Q: What chemical problem does this site on the coactosin-like protein from Aspidochirotida pose?

A: A binder has to cover nonpolar patches on the target's strands while accommodating the many acidic and polar side chains on the surrounding helices and loops. Every structure described here, and every gain, loss or tie, is a computational estimate rather than a measurement.

Q: The target sequence is: MSPNIDTDGIYQAYTDVRDDNNETAWALVKYAEDKSMVLHGVGTDYEEMISGLQEDERAYGYVRLVVGDELSKRVKFALITWIGPSVSPMKKAAVSTDKGTIKSVFQQFQIEVQADDLRELKKSELEALIRKAGGANYGTGVRD

The starting nanobody, our first parent, is: EVQLVESGGGLVQAGGSLRLSCVASGIIISLHTIAWYRQPPGNERDWVATILFSRTYYADSVKGRFTVSRDNAKNTLYLQMNSLEPEDTATYYCWDWNNRIWGQGTLVTVSS

Folding the sequences together gives this model.
Amino acid sequence: MSPNIDTDGIYQAYTDVRDDNNETAWALVKYAEDKSMVLHGVGTDYEEMISGLQEDERAYGYVRLVVGDELSKRVKFALITWIGPSVSPMKKAAVSTDKGTIKSVFQQFQIEVQADDLRELKKSELEALIRKAGGANYGTGVRD
Amino acid sequence: EVQLVESGGGLVQAGGSLRLSCVASGIIISLHTIAWYRQPPGNERDWVATILFSRTYYADSVKGRFTVSRDNAKNTLYLQMNSLEPEDTATYYCWDWNNRIWGQGTLVTVSS
Repeated sequence: MSPNIDTDGIYQAYTDVRDDNNETAWALVKYAEDKSMVLHGVGTDYEEMISGLQEDERAYGYVRLVVGDELSKRVKFALITWIGPSVSPMKKAAVSTDKGTIKSVFQQFQIEVQADDLRELKKSELEALIRKAGGANYGTGVRD
Repeated sequence: EVQLVESGGGLVQAGGSLRLSCVASGIIISLHTIAWYRQPPGNERDWVATILFSRTYYADSVKGRFTVSRDNAKNTLYLQMNSLEPEDTATYYCWDWNNRIWGQGTLVTVSS
């Protein structure tokens, strides 16, 4: 059964993260006690978002990243699904359905990452995945 | 060295109002992402509201009833709570995302 979702707060944060003129760089969504998905935090520093991920929680992060070299920097967006290693099998199983719900709000992103270990979420690892995804898309001929 | 101290909690009847304060020391509160959370009796902490620079964000359950504001001269964050309901009963905490520091909390009890 799909949980309720606090759409207005989450959508406001999503649009803020996407806005090039807004300093908000990430939004973090977690489950409330009633199992609804709610905005849990927003901020400017990626490491602050990562510090909010707990071993016993599920969380969904939407993050703005600047990738590329000095001559070709681009803004890209990532969807992070965190399933803490202490999360029960039942809660873990529900994530596949709940991803569809969160993607109805966090609609546009270049990469999606699911992790159960914070080492998988080092900023450099996400940036590398974005570069690989961009390289994989070079054959289409579309840029920027 | 970094401390957040909440105050202003108490007993209030449903429909009433309270204003909570979070006084910061060791930081300049306007430069940090600060949030209000609440922990209902016997439950986990739930997010309530966040202020980031000039942006404010609210949980749907409190939108239109709660307002976050900041007094930079007093290095203080406020939570104005109106139209209180028994479900708002909780210990209210402020949280500094930048330093990962909680305050000690202030208890709000809303009676029917």

Numbering runs sequentially along each chain, without an antibody scheme. What does Arg100Thr do in the binder's CDR3?

A: Arg100 rests against the target's helical Ser51. With threonine, predicted affinity decreases. The mutant cannot be placed reliably, so explanations are tentative, but threonine may lack the reach or the positive charge that suits this acidic target.

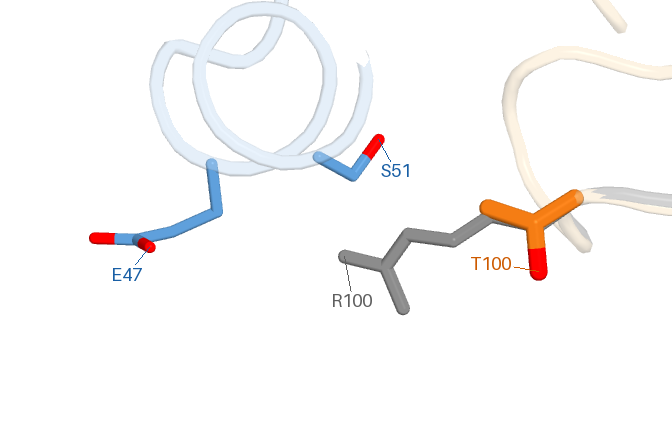
Arg100Thr overlaid on the parent's pose near target Glu47 and Ser51, with the old side chain gray, the new one orange and target residues blue. Dashes in these pictures mark polar contacts in a single prediction; the description keeps to bonds found in a majority of the models.

Q: What about Leu52Asn/Phe53Gly in CDR2?

A: Leu52 contacts the target's Thr24, Gly43 and Thr44, and Phe53 lies against its Glu23. The pair is predicted to impair binding. No dependable pose emerges; lost nonpolar surface is a plausible cause, though neither mutation can be singled out.

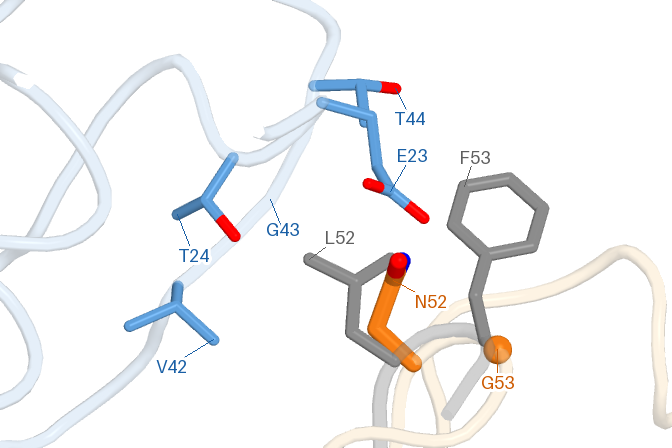
Leu52Asn/Phe53Gly overlaid on the parent's pose, with target Glu23, Thr24, Gly43 and Thr44.

Q: And Thr33Met in CDR1?

A: Thr33 only grazes the target's Val42 and Gly43. Methionine is expected to hurt. Its placement is uncertain, but a longer side chain may not fit so close to the strand.

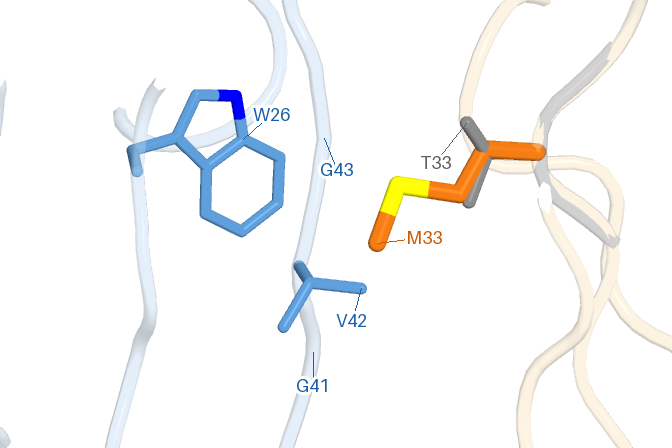
Thr33Met overlaid on the parent's pose, beside target Val42 and Gly43.

Q: How does Tyr57Phe fare in CDR2?

A: Tyr57 sits among the target's Gln12, Ala13, Asp16, Leu39 and Val42, hydrogen bonding to Asp16 and Thr24. Predicted affinity is lower with phenylalanine, and the pose is unresolved. Only the hydroxyl is removed, which suggests that its hydrogen bonds matter.

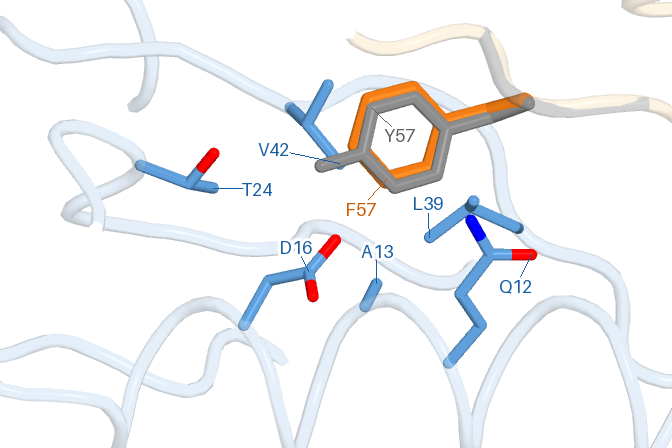
Tyr57Phe overlaid on the parent's pose, with target Gln12, Asp16, Thr24 and Val42.

Q: What happens with Trp97Arg in CDR3?

A: Trp97 spreads across the target's Trp26, His40, Gly41, Glu48 and Gly52. Arginine is predicted to impair binding, and gives no trustworthy complex. Even with a glutamate nearby, a flexible charged chain probably cannot replace the broad, flat indole ring.

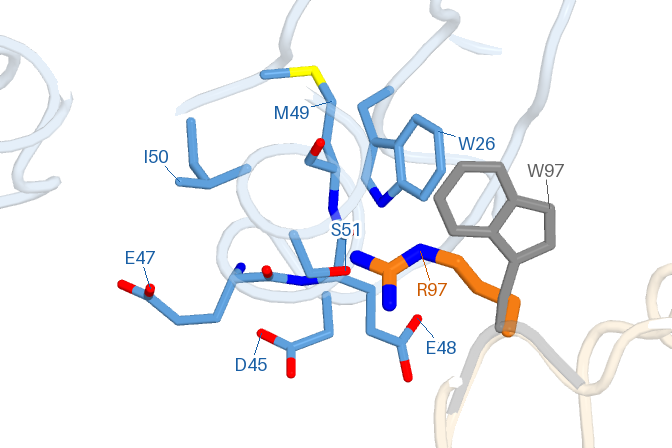
Trp97Arg overlaid on the parent's pose, near target Trp26, Glu48 and Ser51.

Q: What about Leu52Tyr/Arg100Leu?

A: The binder's Leu52 meets the target's Thr24, Gly43 and Thr44, while Arg100 meets Ser51. Predicted affinity decreases. With the binding geometry unsettled, crowding by tyrosine, loss of arginine's charge, or both could be responsible.

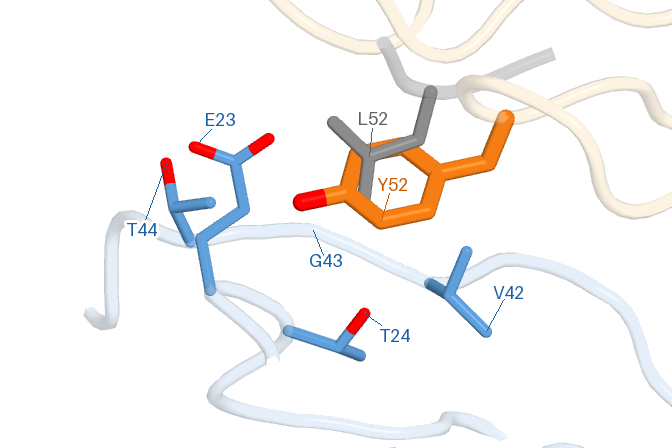
Leu52Tyr with target Thr24, Val42, Gly43 and Thr44.

Q: And Tyr57Phe/Trp97Asn?

A: Tyr57 bonds to the target's Asp16 and Thr24, and Trp97 covers the patch around its Trp26 and His40. Together the mutations are expected to hurt, and no clear pose results. Tyr57Phe is unfavorable alone, so the asparagine's share is unknown.

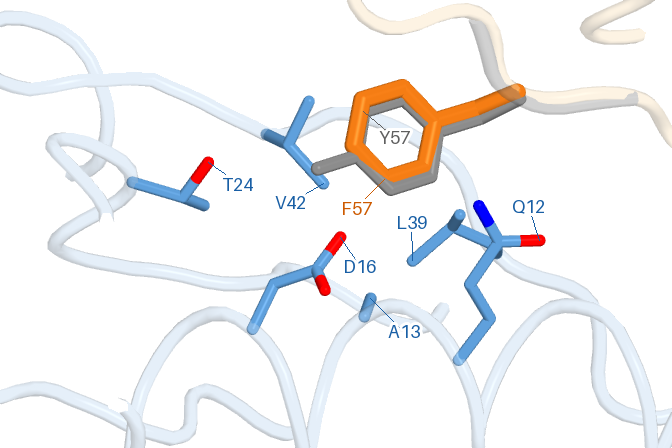
Tyr57Phe overlaid on the parent's pose, among target Ala13, Asp16, Thr24 and Leu39.

Q: What does Phe53Gly/Trp97Tyr do?

A: These binder rings lie against the target's Glu23 and its Trp26 patch, respectively. The mutant's predicted affinity is lower. Its contacts cannot be assigned with confidence; removing one ring and shrinking the other presumably leaves less surface covered.

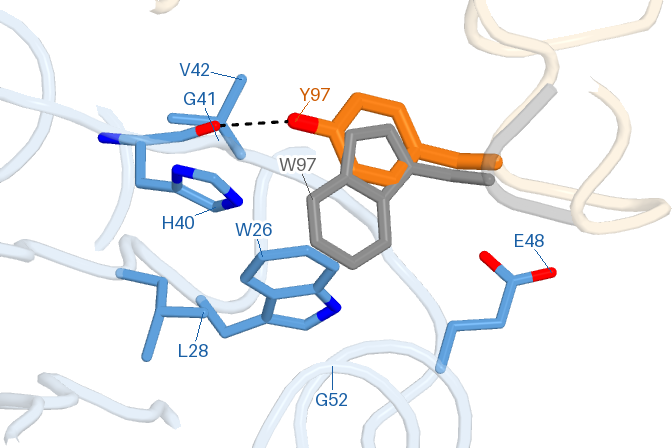
Trp97Tyr with target Trp26, His40, Gly41 and Glu48.

Q: How about Ala59Leu in CDR2?

A: Ala59 just brushes the target's Asp6. Predicted affinity increases greatly, and this mutant becomes the parent. Leucine reaches the target's Val38, a natural nonpolar partner. The binder's Asp60 gains hydrogen bonds to the backbone of target Asp8 and Gly9. Its Glu44 makes a backbone hydrogen bond with target Glu33, while its Asp46 no longer sits near that like charge. The benefit may therefore come from a broader resettling as well as from leucine's own contact.

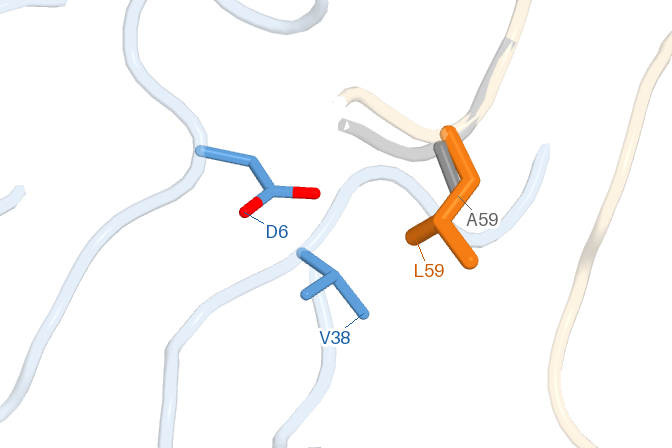
Ala59Leu with target Asp6 and Val38.

Q: What about Arg55Asn, also in CDR2?

A: Arg55 forms a salt bridge with the target's Asp16. Asparagine is predicted to improve binding and is carried forward. It hydrogen bonds to the target's Asn22, and the binder's Tyr57 gains packing against Thr24, though the Glu44 backbone bond disappears. A short amide may fit this polar loop better, and exposed salt bridges often contribute little because water competes for both charges.

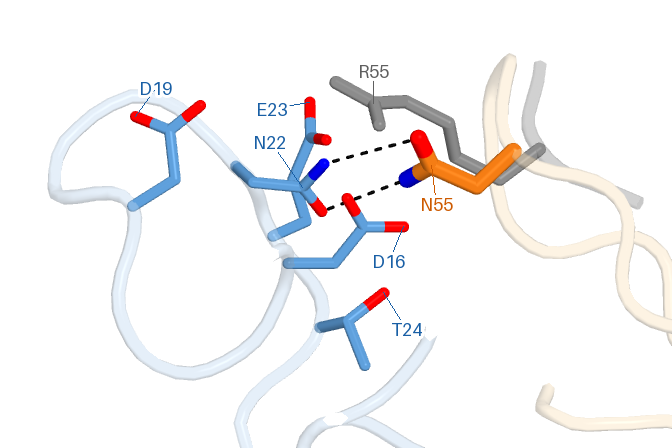
Arg55Asn with target Asp16, Asn22 and Thr24.

Q: And Phe53Leu?

A: Phe53 leans on the target's Glu23. Leucine is expected to hurt. It touches the same residue, so the contacts alone do not explain the difference; a flat ring may cover the glutamate's carbon chain better.

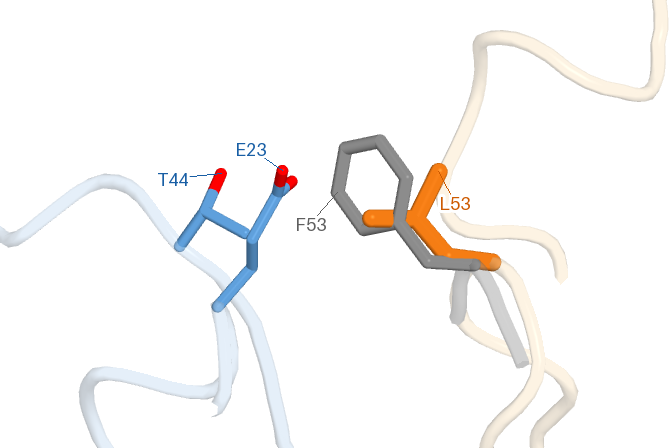
Phe53Leu with target Glu23 and Thr44.

Q: What does Ser30Glu/Leu59Ala do?

A: Ser30, in CDR1, has no persistent target contact, and Leu59 touches the target's Val38. Predicted affinity is higher, making this the new parent. Glu30 also has no steady partner, and the restored Ala59 again skims Asp6. The binder's Trp47 now contacts Val38, its Thr33 bonds to the Val42 backbone, and its Glu44 lies against Glu33, while its Tyr37 and Trp47 lose contact with His40. The interface seems to shift so that leucine is dispensable, but neither mutation can take the credit alone.

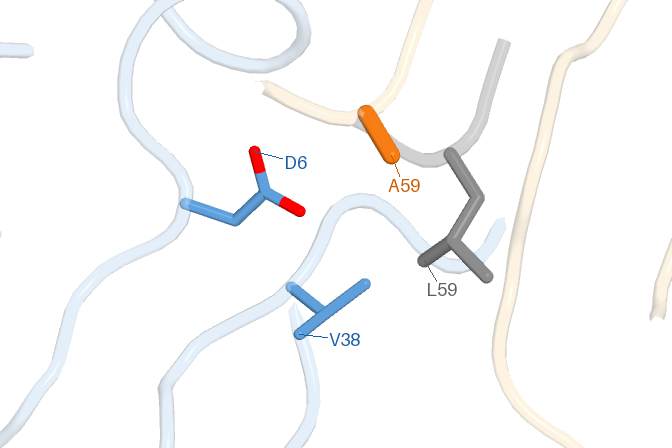
Leu59Ala with target Asp6 and Val38.

Q: How does Phe53His fare?

A: Phe53 still rests on the target's Glu23. With histidine, predicted affinity decreases sharply. The new ring keeps that contact and adds a hydrogen bond to Glu23, but binder Trp47 leaves target Val38, and binder Tyr58 loses its backbone bond to target Gly9. The added bond apparently cannot compensate for a smaller, more polar ring and these distant losses.

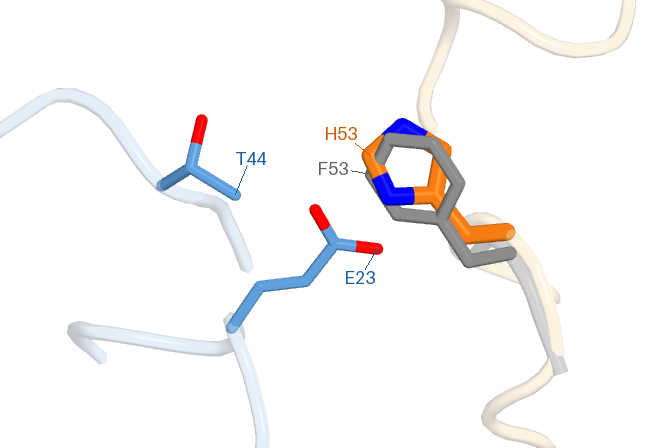
Phe53His with target Glu23 and Thr44.

Q: And Phe53Asn?

A: This replaces the same ring beside the target's Glu23, and is predicted to impair binding severely. No reliable pose is available, but the result fits a preference for nonpolar bulk here.

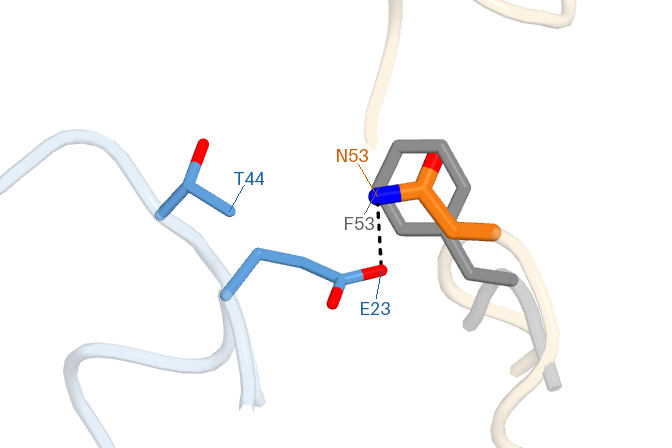
Phe53Asn with target Glu23 and Thr44.

Q: What about Phe53Gly by itself?

A: The side chain covering the target's Glu23 is removed entirely. Predicted affinity is much lower. Glycine's backbone bonds to Glu23, and the binder's Leu52 now touches that residue too. Among other shifts, binder Thr33 loses its bond to Val42 and Trp47 trades Val38 for His40. The phenyl ring may help hold the whole interface in position.

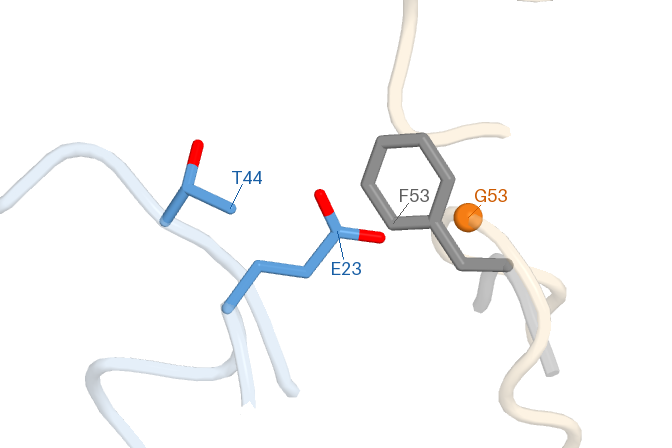
Phe53Gly with target Glu23 and Thr44.

Q: What happens with Asn55Phe?

A: In this parent, Asn55 hydrogen bonds to the target's Asn22 and Thr24. Phenylalanine is expected to hurt badly. It lies against Asn22 without those bonds, and although binder Phe53 gains contact with Thr44, the backbone bond from Tyr58 to target Gly9 is lost. As with arginine, a larger side chain seems to suit this loop less well than a compact amide.

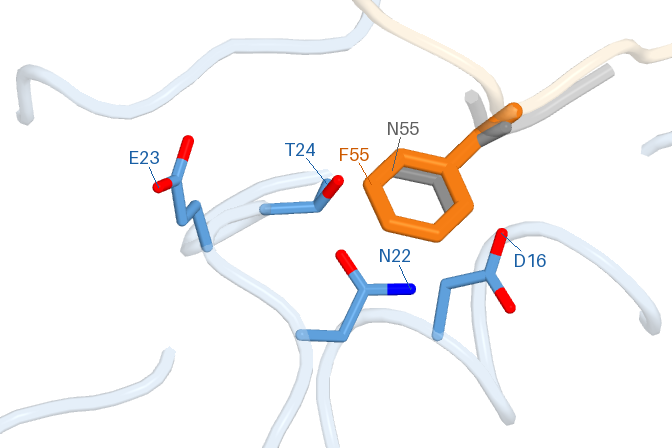
Asn55Phe with target Asp16, Asn22 and Thr24.

Q: And Arg100Lys?

A: Arg100 now hydrogen bonds to the side chain and backbone of the target's Ser51. Predicted affinity is essentially unchanged, and the parent keeps arginine. Lysine makes only glancing contact with Ser51, so those bonds seem dispensable. Given the threonine result, length or positive charge may matter more.

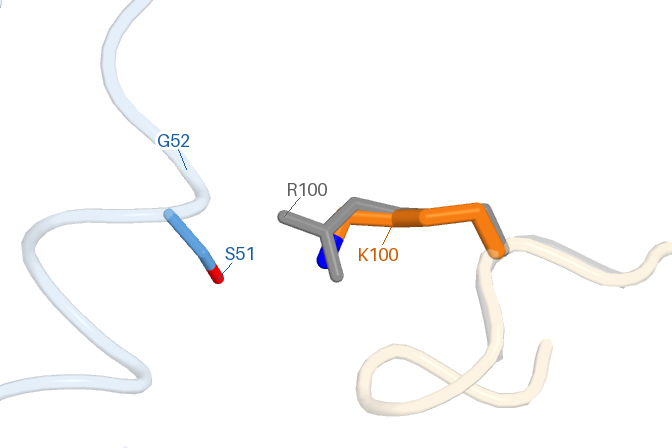
Arg100Lys with target Ser51 and Gly52.

Q: Which design comes out best overall?

A: The one carrying Ser30Glu/Arg55Asn, with position 59 back at alanine. Its predicted affinity is far higher than the starting nanobody's, and its interface is modelled with confidence.

Its sequence is: EVQLVESGGGLVQAGGSLRLSCVASGIIIELHTIAWYRQPPGNERDWVATILFSNTYYADSVKGRFTVSRDNAKNTLYLQMNSLEPEDTATYYCWDWNNRIWGQGTLVTVSS

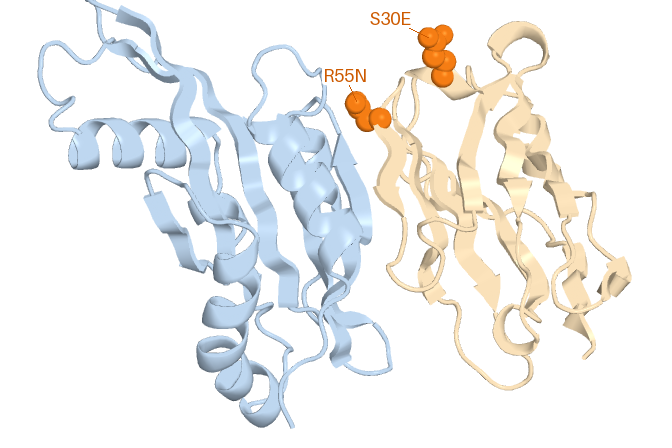
The whole final complex, with the target pale blue, the binder pale orange and the side chains that differ from the start as orange spheres.

Q: What does this target want from a binder?

A: The predictions favor an aromatic core: binder Trp97 across the target's Trp26 and His40, Tyr57 with its hydroxyl available to Asp16, and Phe53 against Glu23. Around these, they favor a compact amide at 55 for the target's Asn22 and Thr24, a small residue such as threonine at 33 beside the Val42 backbone, and a long, positive side chain at 100. Nonpolar contact with the target's Val38, from either Leu59 or Trp47, accompanies the better designs. Leu52 is reasonable to keep, though it changes only alongside other mutations, and Glu30's role remains unexplained.

The predictions disfavor removing Tyr57's hydroxyl, replacing Trp97 with arginine, making position 53 smaller or polar, and putting bulk at 33 or 55. On this surface, a new hydrogen bond is not expected to make up for losing a well-placed ring.